A Walk-Through of Antibody Mutations Against a DUF5655 Domain Protein

The chemical problem at this site was one of mixed character. A helical face offered greasy leucine and valine side chains, but arginines stood among them and acidic residues lay close by. Around it ran strands and loops, some rich in glycine, that offered mostly backbone to hold. A binder therefore had to cover nonpolar surface while placing charges and hydrogen bonds with care. The target was a DUF5655 domain-containing protein, and the binder was an antibody Fv, a heavy and a light variable domain. Every structure and every binding outcome described here was computed, not measured at the bench.

Target sequence: MSEELSDFFALPPFKADEALVKLRRDLRELKPLAEKGTGELVRFEWKGLPVIELSLQAGDKPALAVSLAKKPSQRPDWLKQTLSSSADVRKWLDELKRSLKRWDDED

Starting binder: VH: QVQLVESGGGSVQPGRSLRLSCEASGFTFSTAMMHWVRQPPGKGLEWVSSILSGGGLIAYADSVKGRFTISRDNARNSLYLQMNSLRLEDTAFYYCAKLLPWIPGPENLFDYWGQGTLVTVSS VL: QSVLTQPPSASGTPGQRVTISCSGSSSNFDFGGVYWYQQLPGTAPKLLIYRNNIRASGVPDRFSGSRSGTSASLAISGLRSEDEADYYCAAYDDDPLGVYVFGTGTKVTVL

The two are predicted to dock like this:
């Protein structure tokens, strides 16, 4: 009991660079997303429209800065978040998958 | 002050092994991507391998694939390069480095390099 | 594995402008831009420029970088004897993510 609770409170730091690399790989496999790089952000488009932006929040507070379009458009309204845990990444991926389904249904 | 100190270099015969170490201080090692870069005496820089903060491998240069293994111990602030089946062309200074990431970071954007450790492979 | 190509040498007299080219590909330059390093004899490389044209902290403004398509350039204006060194471009490749590539290197001689 107390050893398991101690392990829970001593969770390892979030490895944002690891998460970025894995997330980029996962997104490259999600149709119809297409990666479009500019050198400053990791970007994905849905059918030619910008829908995802990712960046590494560097320094001693490791996190991912992510943006997800509310709807695909040339200049979307962005839902911006800071992801600081593997659980945060999983929740964001779930929201992305729901968005992809919604956009496909509405197209 | 940021320091990267390489060790473990030396002279060995072809086919033998060496293990390089790099001790880091002055920054949070456990959140940093790390690199090995080598330079044969009198020649250009060659990237060798990189490792993510949690130990995930990025890649190896084609010239070292299957022979070299990059690793890290975050509890000891240490980066390693295990070099097996050494060849004459592996003779080089080996640098431990923290390079800028490809993604925008904080204002304090510096590379950090060690001074290098020499590996000589000769008969 | 990709290659960044530089001329093997360049030279100038004190006060002149010297430029060094670096040829790469869009997979090299679109992802993180071009980095430039100076290496004085017997020392570790020193970062001069990152993301094509941004000077690293403490680097004099007579060093400048530029990129056009798959070609990049480092310019040294007001050349000084202490600028005699080897210069390398570098870039990340995007597949696999974060593979790093150095250019072939350019020896700058001050005449």
């Amino acid at each position: 009991m107390s050893e398991e609770l101690s392990d829970f409170f001593a969770l390892p730091p979030f490895k944002a660079d690891e998460a970025l690399v894995k997330l980029r790989r996962d997104l490259r496999e999600l149709k119809p997303l297409a990666e479009k790089g500019t050198g400053e952000l990791v970007r994905f488009e849905w059918k030619g429209l910008p829908v995802i932006e990712l960046s590494l929040q560097a320094g001693d507070k490791p996190a991912l800065a992510v943006s997800l379009a509310k709807k695909p458009s040339q200049r979307p309204d962005w839902l911006k978040q800071t992801l600081s845990s593997s659980a945060d990444v999983r929740k964001w991926l779930d929201e992305l998958k729901r968005s992809l389904k919604r956009w496909d249904d509405e197209d | 002050q940021v320091q990267l100190v390489e060790s473990g270099g030396g002279s060995v015969q072809p086919g033998r092994s060496l293990r390089l170490s790099c001790e880091a201080s002055g920054f949070t090692f456990s959140t940093a991507m790390m690199h090995w870069v080598r330079q044969p005496p009198g020649k250009g820089l060659e990237w060798v391998s990189s490792i993510l903060s949690g130990g995930g491998l990025i890649a190896y240069a084609d010239s070292v694939k299957g022979r070299f293994t990059i690793s890290r111990d975050n509890a000891r602030n240490s980066l390693y390069l295990q070099m097996n089946s050494l060849r004459l062309e592996d003779t080089a200074f080996y640098y431990c480095a923290k390079l800028l990431p490809w993604i925008p970071g904080p204002e304090n954007l510096f590379d950090y390099w060690g001074q290098g450790t020499l590996v000589t492979v000769s008969s | 594995q990709s290659v960044l190509t530089q001329p093997p040498s360049a030279s100038g007299t004190p006060g002149q402008r010297v430029t060094i080219s670096c040829s790469g590909s869009s997979s090299n330059f679109d992802f993180g831009g071009v980095y430039w390093y100076q290496q004085l004899p017997g020392t570790a490389p020193k970062l001069l420029i990152y993301r094509n044209n941004i000077r690293a902290s403490g680097v004099p403004d007579r060093f400048s970088g530029s990129r056009s398509g798959t070609s990049a350039s480092l310019a040294i204006s007001g050349l000084r004897s202490e600028d005699e060194a080897d210069y390398y471009c570098a870039a990340y490749d995007d597949d696999p993510l974060g593979v790093y590539v150095f250019g072939t290197g350019t020896k700058v001689t001050v005449l």

Binder residues carry the prefix H: (heavy chain) or L: (light chain), numbered sequentially along each chain; residues without a prefix belong to the target. Each candidate was compared with the baseline, the best design up to that point.

1. Once glycine in place of H:Ser53, glutamic acid in place of H:Gly54 and lysine in place of H:Gly105 were introduced, the binder became, by prediction, a much weaker binder, and the baseline stayed as it was. The first two positions sat in CDR-H2. There H:Ser53 lay against Lys15 and hydrogen-bonded to Asp17 through both backbone and side chain, while the backbone of H:Gly54 bonded to Glu18. H:Gly105, in CDR-H3, only brushed Ala58. The model gave no trustworthy placement for the variant, so no new contacts could be read. One likely factor was the lost serine hydroxyl, which glycine cannot replace, but three mutations shared the result.

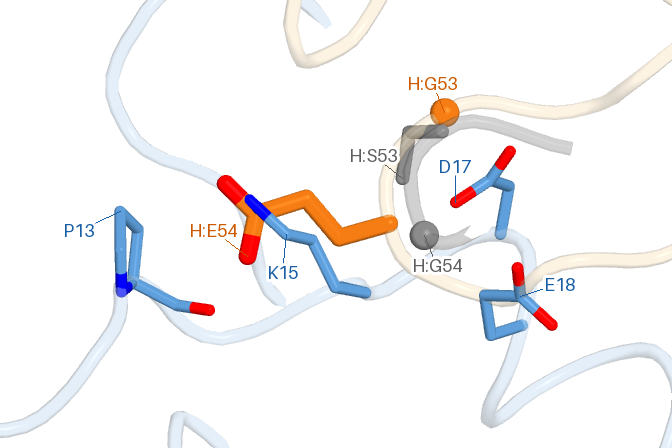
Glutamic acid in place of H:Gly54 and glycine in place of H:Ser53, laid onto the earlier design's pose near target residues Pro13, Lys15, Asp17 and Glu18, with the old side chain gray, the new one orange and the target's residues blue. Only one of the repeated predictions is pictured each time, with dashes for its possible hydrogen bonds; the text counts only contacts that most of the models share.

2. Status of phenylalanine in place of H:Leu57: predicted affinity improved over the baseline, and this candidate became the new baseline. At this CDR-H2 position, leucine had made no steady contact with the target. Phenylalanine rested against Glu18, Val21 and Arg25. Its larger aromatic surface probably helped, since this was the only mutation made. Elsewhere, L:Arg51 came up against Glu40, while L:Leu97 gave up its contact with Arg24.

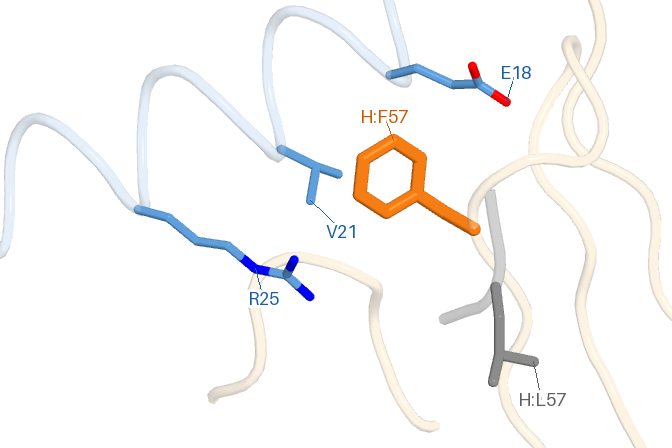
Phenylalanine in place of H:Leu57, with target residues Glu18, Val21 and Arg25.

3. The variant with serine in place of L:Asp94 and lysine in place of L:Pro96 showed much poorer predicted binding, so the baseline was kept. Both positions were in CDR-L3, facing the target's arginines. L:Asp94 had formed salt bridges with Arg24 and Arg28, although it also sat near the like-charged Glu35. L:Pro96 had lain against Arg24 and Arg25. No reliable pose emerged for the variant. The pair removed a negative charge and added a positive one beside a cluster of arginines, which plausibly explains the loss, though the two effects were not separated.

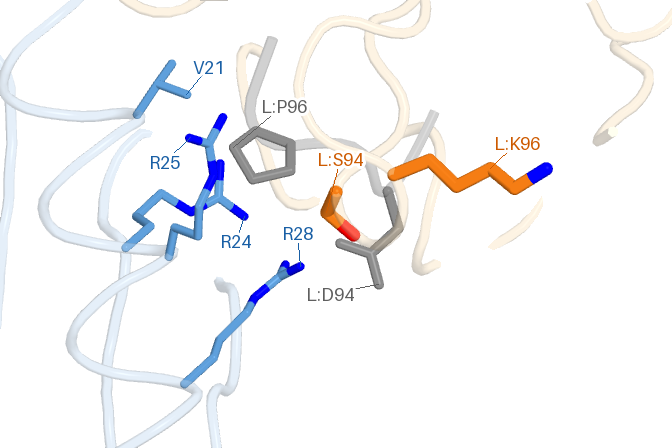
Serine in place of L:Asp94 and lysine in place of L:Pro96, with target residues Val21, Arg24, Arg25 and Arg28.

4. Once glutamine in place of H:Glu107, leucine in place of L:Asp94 and isoleucine in place of L:Pro96 were introduced, the binder became a much weaker binder in the predictions, and the baseline did not change. H:Glu107, in CDR-H3, had made only slight contact with Ala58. The two light-chain positions were again those facing Arg24, Arg25 and Arg28. The variant's pose could not be trusted. Leucine is uncharged, so the loss of the acid opposite the arginines may have contributed, but no single mutation can be blamed.

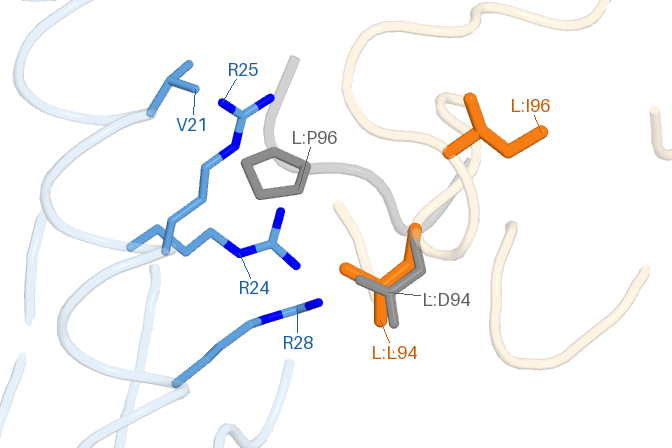
Isoleucine in place of L:Pro96 and leucine in place of L:Asp94, laid onto the earlier design's pose near target residues Val21, Arg24, Arg25 and Arg28.

5. Status of serine in place of H:Pro104 with glutamic acid in place of L:Asp94: predicted affinity was about the same as the baseline's, and the baseline was retained. In CDR-H3, both proline and serine grazed Glu40 and Leu56. In CDR-L3, glutamic acid lost the modelled salt bridges with Arg24 and Arg28 and showed no steady contact, while L:Leu97 gained one with Val21. Glutamic acid kept the negative charge, which may be why the change was tolerated.

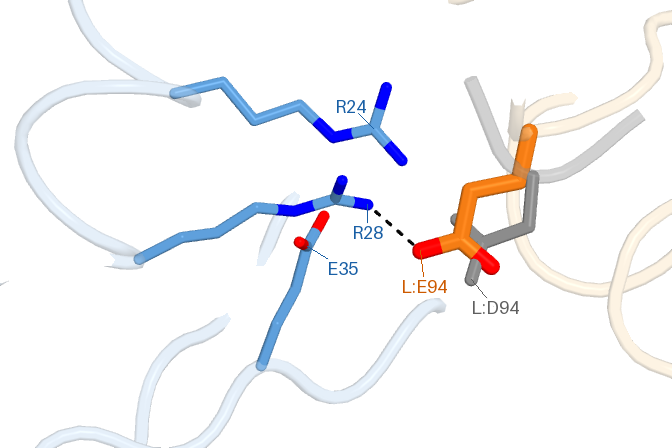
Glutamic acid in place of L:Asp94, with target residues Arg24, Arg28 and Glu35.

6. The variant with alanine in place of H:Ser53 showed much poorer predicted binding, and the baseline stood. This mutation was made alone, so the loss belonged to this CDR-H2 position. Serine had hydrogen-bonded to Asp17 through its backbone and its side chain. Alanine has no hydroxyl and cannot make the side-chain bond, the likeliest reason for the drop. The variant's own pose was too uncertain to show more.

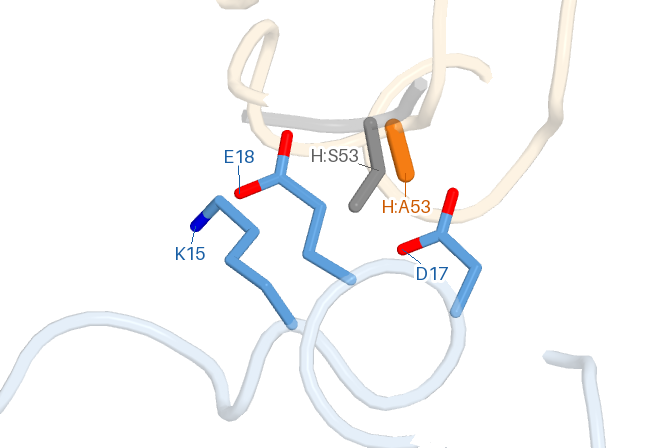
Alanine in place of H:Ser53, laid onto the earlier design's pose near target residues Lys15, Asp17 and Glu18.

7. Once glutamic acid in place of L:Asp30 and asparagine in place of L:Gly32 were introduced, the binder became a tighter binder by prediction, and this candidate became the new baseline. Both positions were in CDR-L1, beside the target's glycine-containing loop. L:Asp30 had skimmed Gly37, Thr38 and Gly39; glutamic acid skimmed only the first two. L:Gly32 had lightly touched Gly39, and asparagine made no steady contact. The contacts do not explain the gain, nor do they show which mutation mattered.

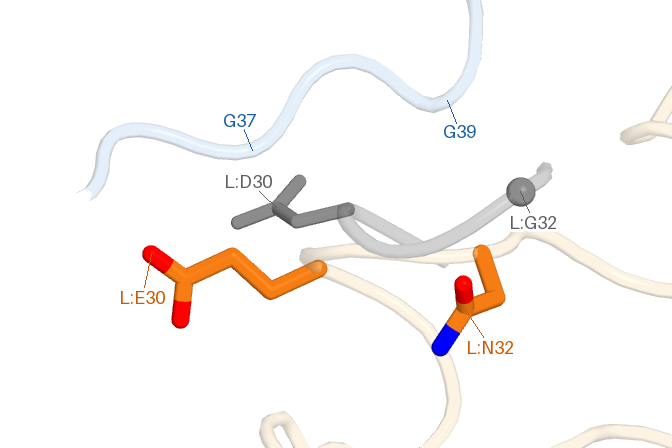
Glutamic acid in place of L:Asp30 and asparagine in place of L:Gly32, with target residues Gly37 and Gly39.

8. Status of tryptophan in place of H:Phe57, phenylalanine in place of H:Ile103 and asparagine in place of L:Glu30: predicted affinity was greatly diminished versus the baseline, which was kept. In CDR-H2, phenylalanine had touched Glu18, Val21 and Arg25; tryptophan kept only Val21. In CDR-H3, H:Ile103 had met Leu20, and phenylalanine reached Asp17 and Leu56 as well. In CDR-L1, asparagine lost the slight contacts with Gly37 and Thr38. L:Pro96 also came away from Arg25 and Arg28. These lost contacts may have outweighed the gains at H:103, but the three mutations cannot be told apart.

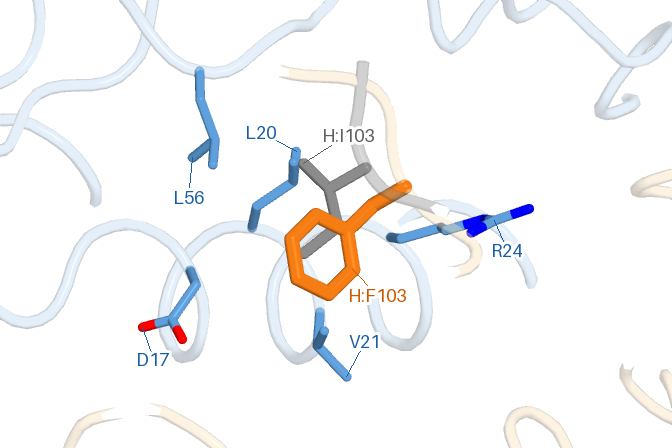
Phenylalanine in place of H:Ile103, with target residues Asp17, Leu20, Val21, Arg24 and Leu56.

9. The variant with glycine in place of H:Leu100, leucine in place of H:Trp102 and proline in place of H:Ile103 showed much poorer predicted binding, so the baseline remained. All three positions were in CDR-H3. H:Trp102 had covered Leu20 and Val21, H:Ile103 had also met Leu20, and H:Leu100 had made no steady contact. The model could not place the variant with confidence. Giving up tryptophan's broad aromatic surface probably hurt, but the mutations were not tested separately.

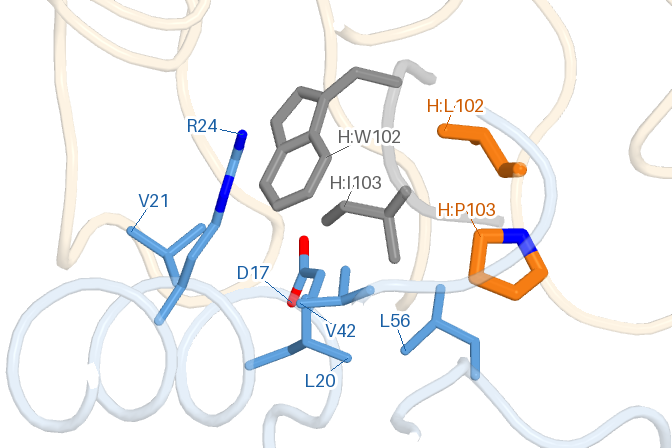
Proline in place of H:Ile103 and leucine in place of H:Trp102, laid onto the earlier design's pose near target residues Asp17, Leu20, Val21, Arg24, Val42 and Leu56.

10. Once glutamine in place of H:Ser53, serine in place of H:Gly55 and isoleucine in place of H:Pro104 were introduced, the binder became a much weaker binder, as modelled, and the baseline held. H:Ser53 had its paired hydrogen bonds to Asp17, and the backbone of H:Gly55 bonded to Glu18. H:Pro104 only grazed Glu40, Ser55 and Leu56. No dependable pose was available. Glutamine is polar but much longer than serine, so it may not have fitted in serine's place; the other two mutations could also have contributed.

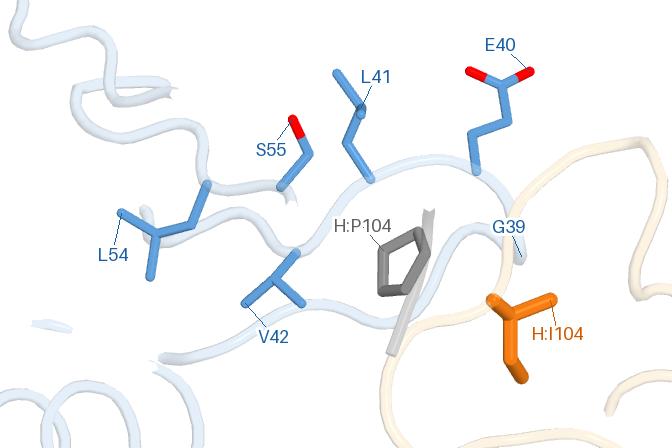
Isoleucine in place of H:Pro104, with target residues Gly39, Glu40, Leu41, Val42, Leu54 and Ser55.

11. Status of aspartic acid in place of H:Gly56 with phenylalanine in place of H:Ile103: predicted affinity improved over the baseline, and this candidate became the new baseline. In CDR-H2, aspartic acid kept the backbone hydrogen bond to Glu18, despite bringing a like charge near it. In CDR-H3, phenylalanine kept Leu20 and added Asp17 and Leu56. H:Trp102 gained Val42, and the backbone of L:Asp95 bonded to Arg24. Phenylalanine's larger nonpolar surface was a plausible source of the gain, though the pair was never split.

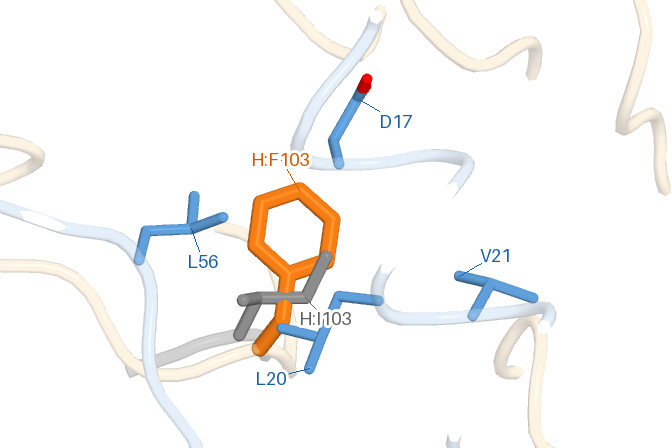
Phenylalanine in place of H:Ile103, with target residues Asp17, Leu20, Val21 and Leu56.

12. The variant with tryptophan in place of H:Phe57, asparagine in place of L:Glu30 and proline in place of L:Ala56 showed better predicted binding and became the new baseline. Tryptophan kept Glu18, Val21 and Arg25 but lost Lys22. L:Asn30 formed a backbone-to-backbone hydrogen bond with Thr38, where glutamic acid had only brushed the loop. Position L:56, in CDR-L2, had no steady contact before or after. H:Thr31 gained Pro62, and H:Pro101 gained Leu56 and Ala58; H:Leu52 lost Val21, and H:Trp102 lost Arg24 and Val42. The contacts shifted both ways, so they do not settle which mutation helped. The first two had also appeared in candidate 8, in a different background.

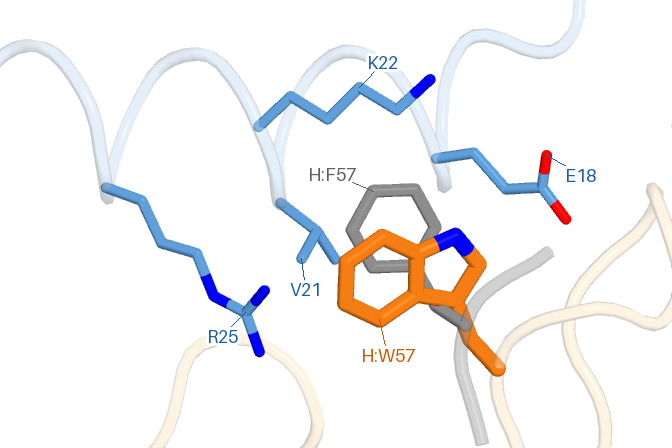
Tryptophan in place of H:Phe57, with target residues Glu18, Val21, Lys22 and Arg25.

13. Once proline in place of H:Phe103 and glycine in place of L:Asn32 were introduced, the binder became a much weaker binder by prediction, and the baseline stayed put. H:Phe103 had covered Leu20, Arg24, Leu41 and Val42 and shared a backbone-to-backbone hydrogen bond with Leu56. Proline kept three of those side-chain contacts and added Ser55, but lost Arg24 and the hydrogen bond. Position L:32 grazed Gly39 either way. H:Glu107 also lost its side-chain bond to the backbone of Ala58. The missing hydrogen bonds may have mattered, but this pair alone could not assign the loss.

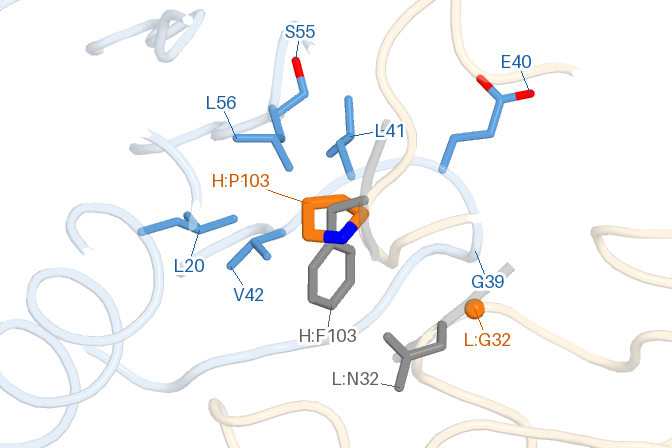
Proline in place of H:Phe103 and glycine in place of L:Asn32, with target residues Leu20, Gly39, Glu40, Leu41, Val42, Ser55 and Leu56.

14. Status of glycine in place of L:Asn32, made alone: predicted affinity was greatly diminished versus the baseline, which was kept. Asparagine and glycine both made the same faint contact with Gly39, so the direct contacts do not explain the size of the drop. Farther away, H:Phe103 lost Arg24 and Leu41 while gaining Leu56, H:Pro101 lost Ala58, and L:Phe31 gained Arg24. The result also meant that the loss in candidate 13 could not be pinned on proline.

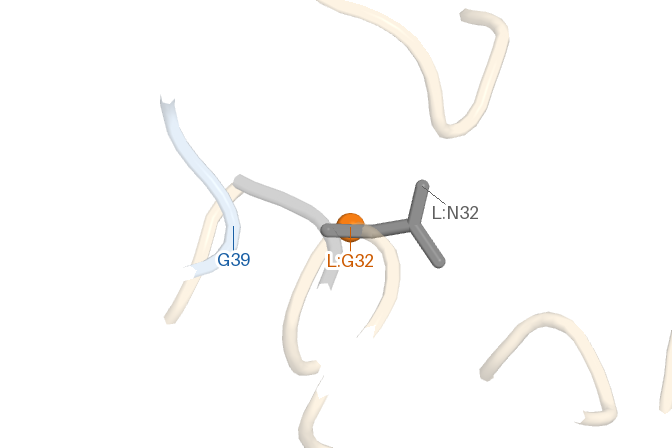
Glycine in place of L:Asn32, with target residue Gly39.

The overall best was therefore candidate 12, predicted to bind much more tightly than the starting design, with a confidently modelled interface.

Final binder: VH: QVQLVESGGGSVQPGRSLRLSCEASGFTFSTAMMHWVRQPPGKGLEWVSSILSGGDWIAYADSVKGRFTISRDNARNSLYLQMNSLRLEDTAFYYCAKLLPWFPGPENLFDYWGQGTLVTVSS VL: QSVLTQPPSASGTPGQRVTISCSGSSSNFNFNGVYWYQQLPGTAPKLLIYRNNIRPSGVPDRFSGSRSGTSASLAISGLRSEDEADYYCAAYDDDPLGVYVFGTGTKVTVL

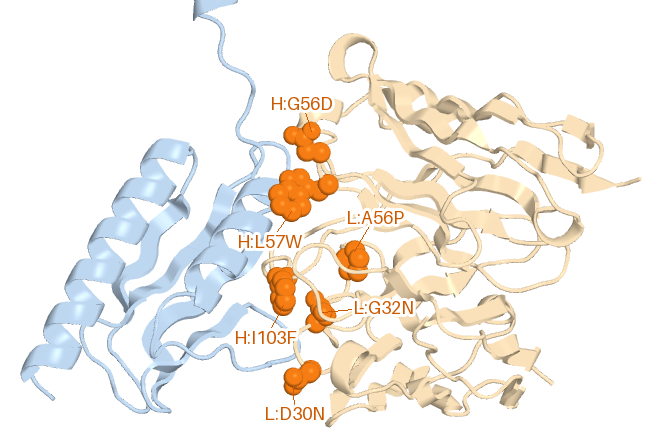
The whole final complex, with the target pale blue, the binder pale orange and the side chains that differ from the start shown as orange spheres.

What this target wanted from a binder, so far as the predictions show, began with CDR-H2. They favored keeping serine at H:53 for Asp17: glycine, alanine and glutamine all accompanied large losses, and alanine did so alone. The neighboring glycines at H:54 and H:55 held Glu18 through their backbones and were best left alone, though their replacements were never isolated. At H:57 the predictions favored an aromatic side chain over Val21 and Arg25. Phenylalanine earned that alone; tryptophan succeeded in one background and appeared in a failed combination in another.

In CDR-H3, large nonpolar side chains at H:102 and H:103 suited the patch around Leu20 and Val21, although phenylalanine at H:103 also depended on its company. On the light chain, an acid at L:94 suited Arg24 and Arg28, while uncharged replacements appeared only in failed combinations. Asparagine at L:32 was worth keeping, for reasons the contacts leave open. The mutations to avoid were those that removed the H:53 hydroxyl, added positive charge beside the arginines, or trimmed the aromatic surface of CDR-H3, with the last two resting on combined changes.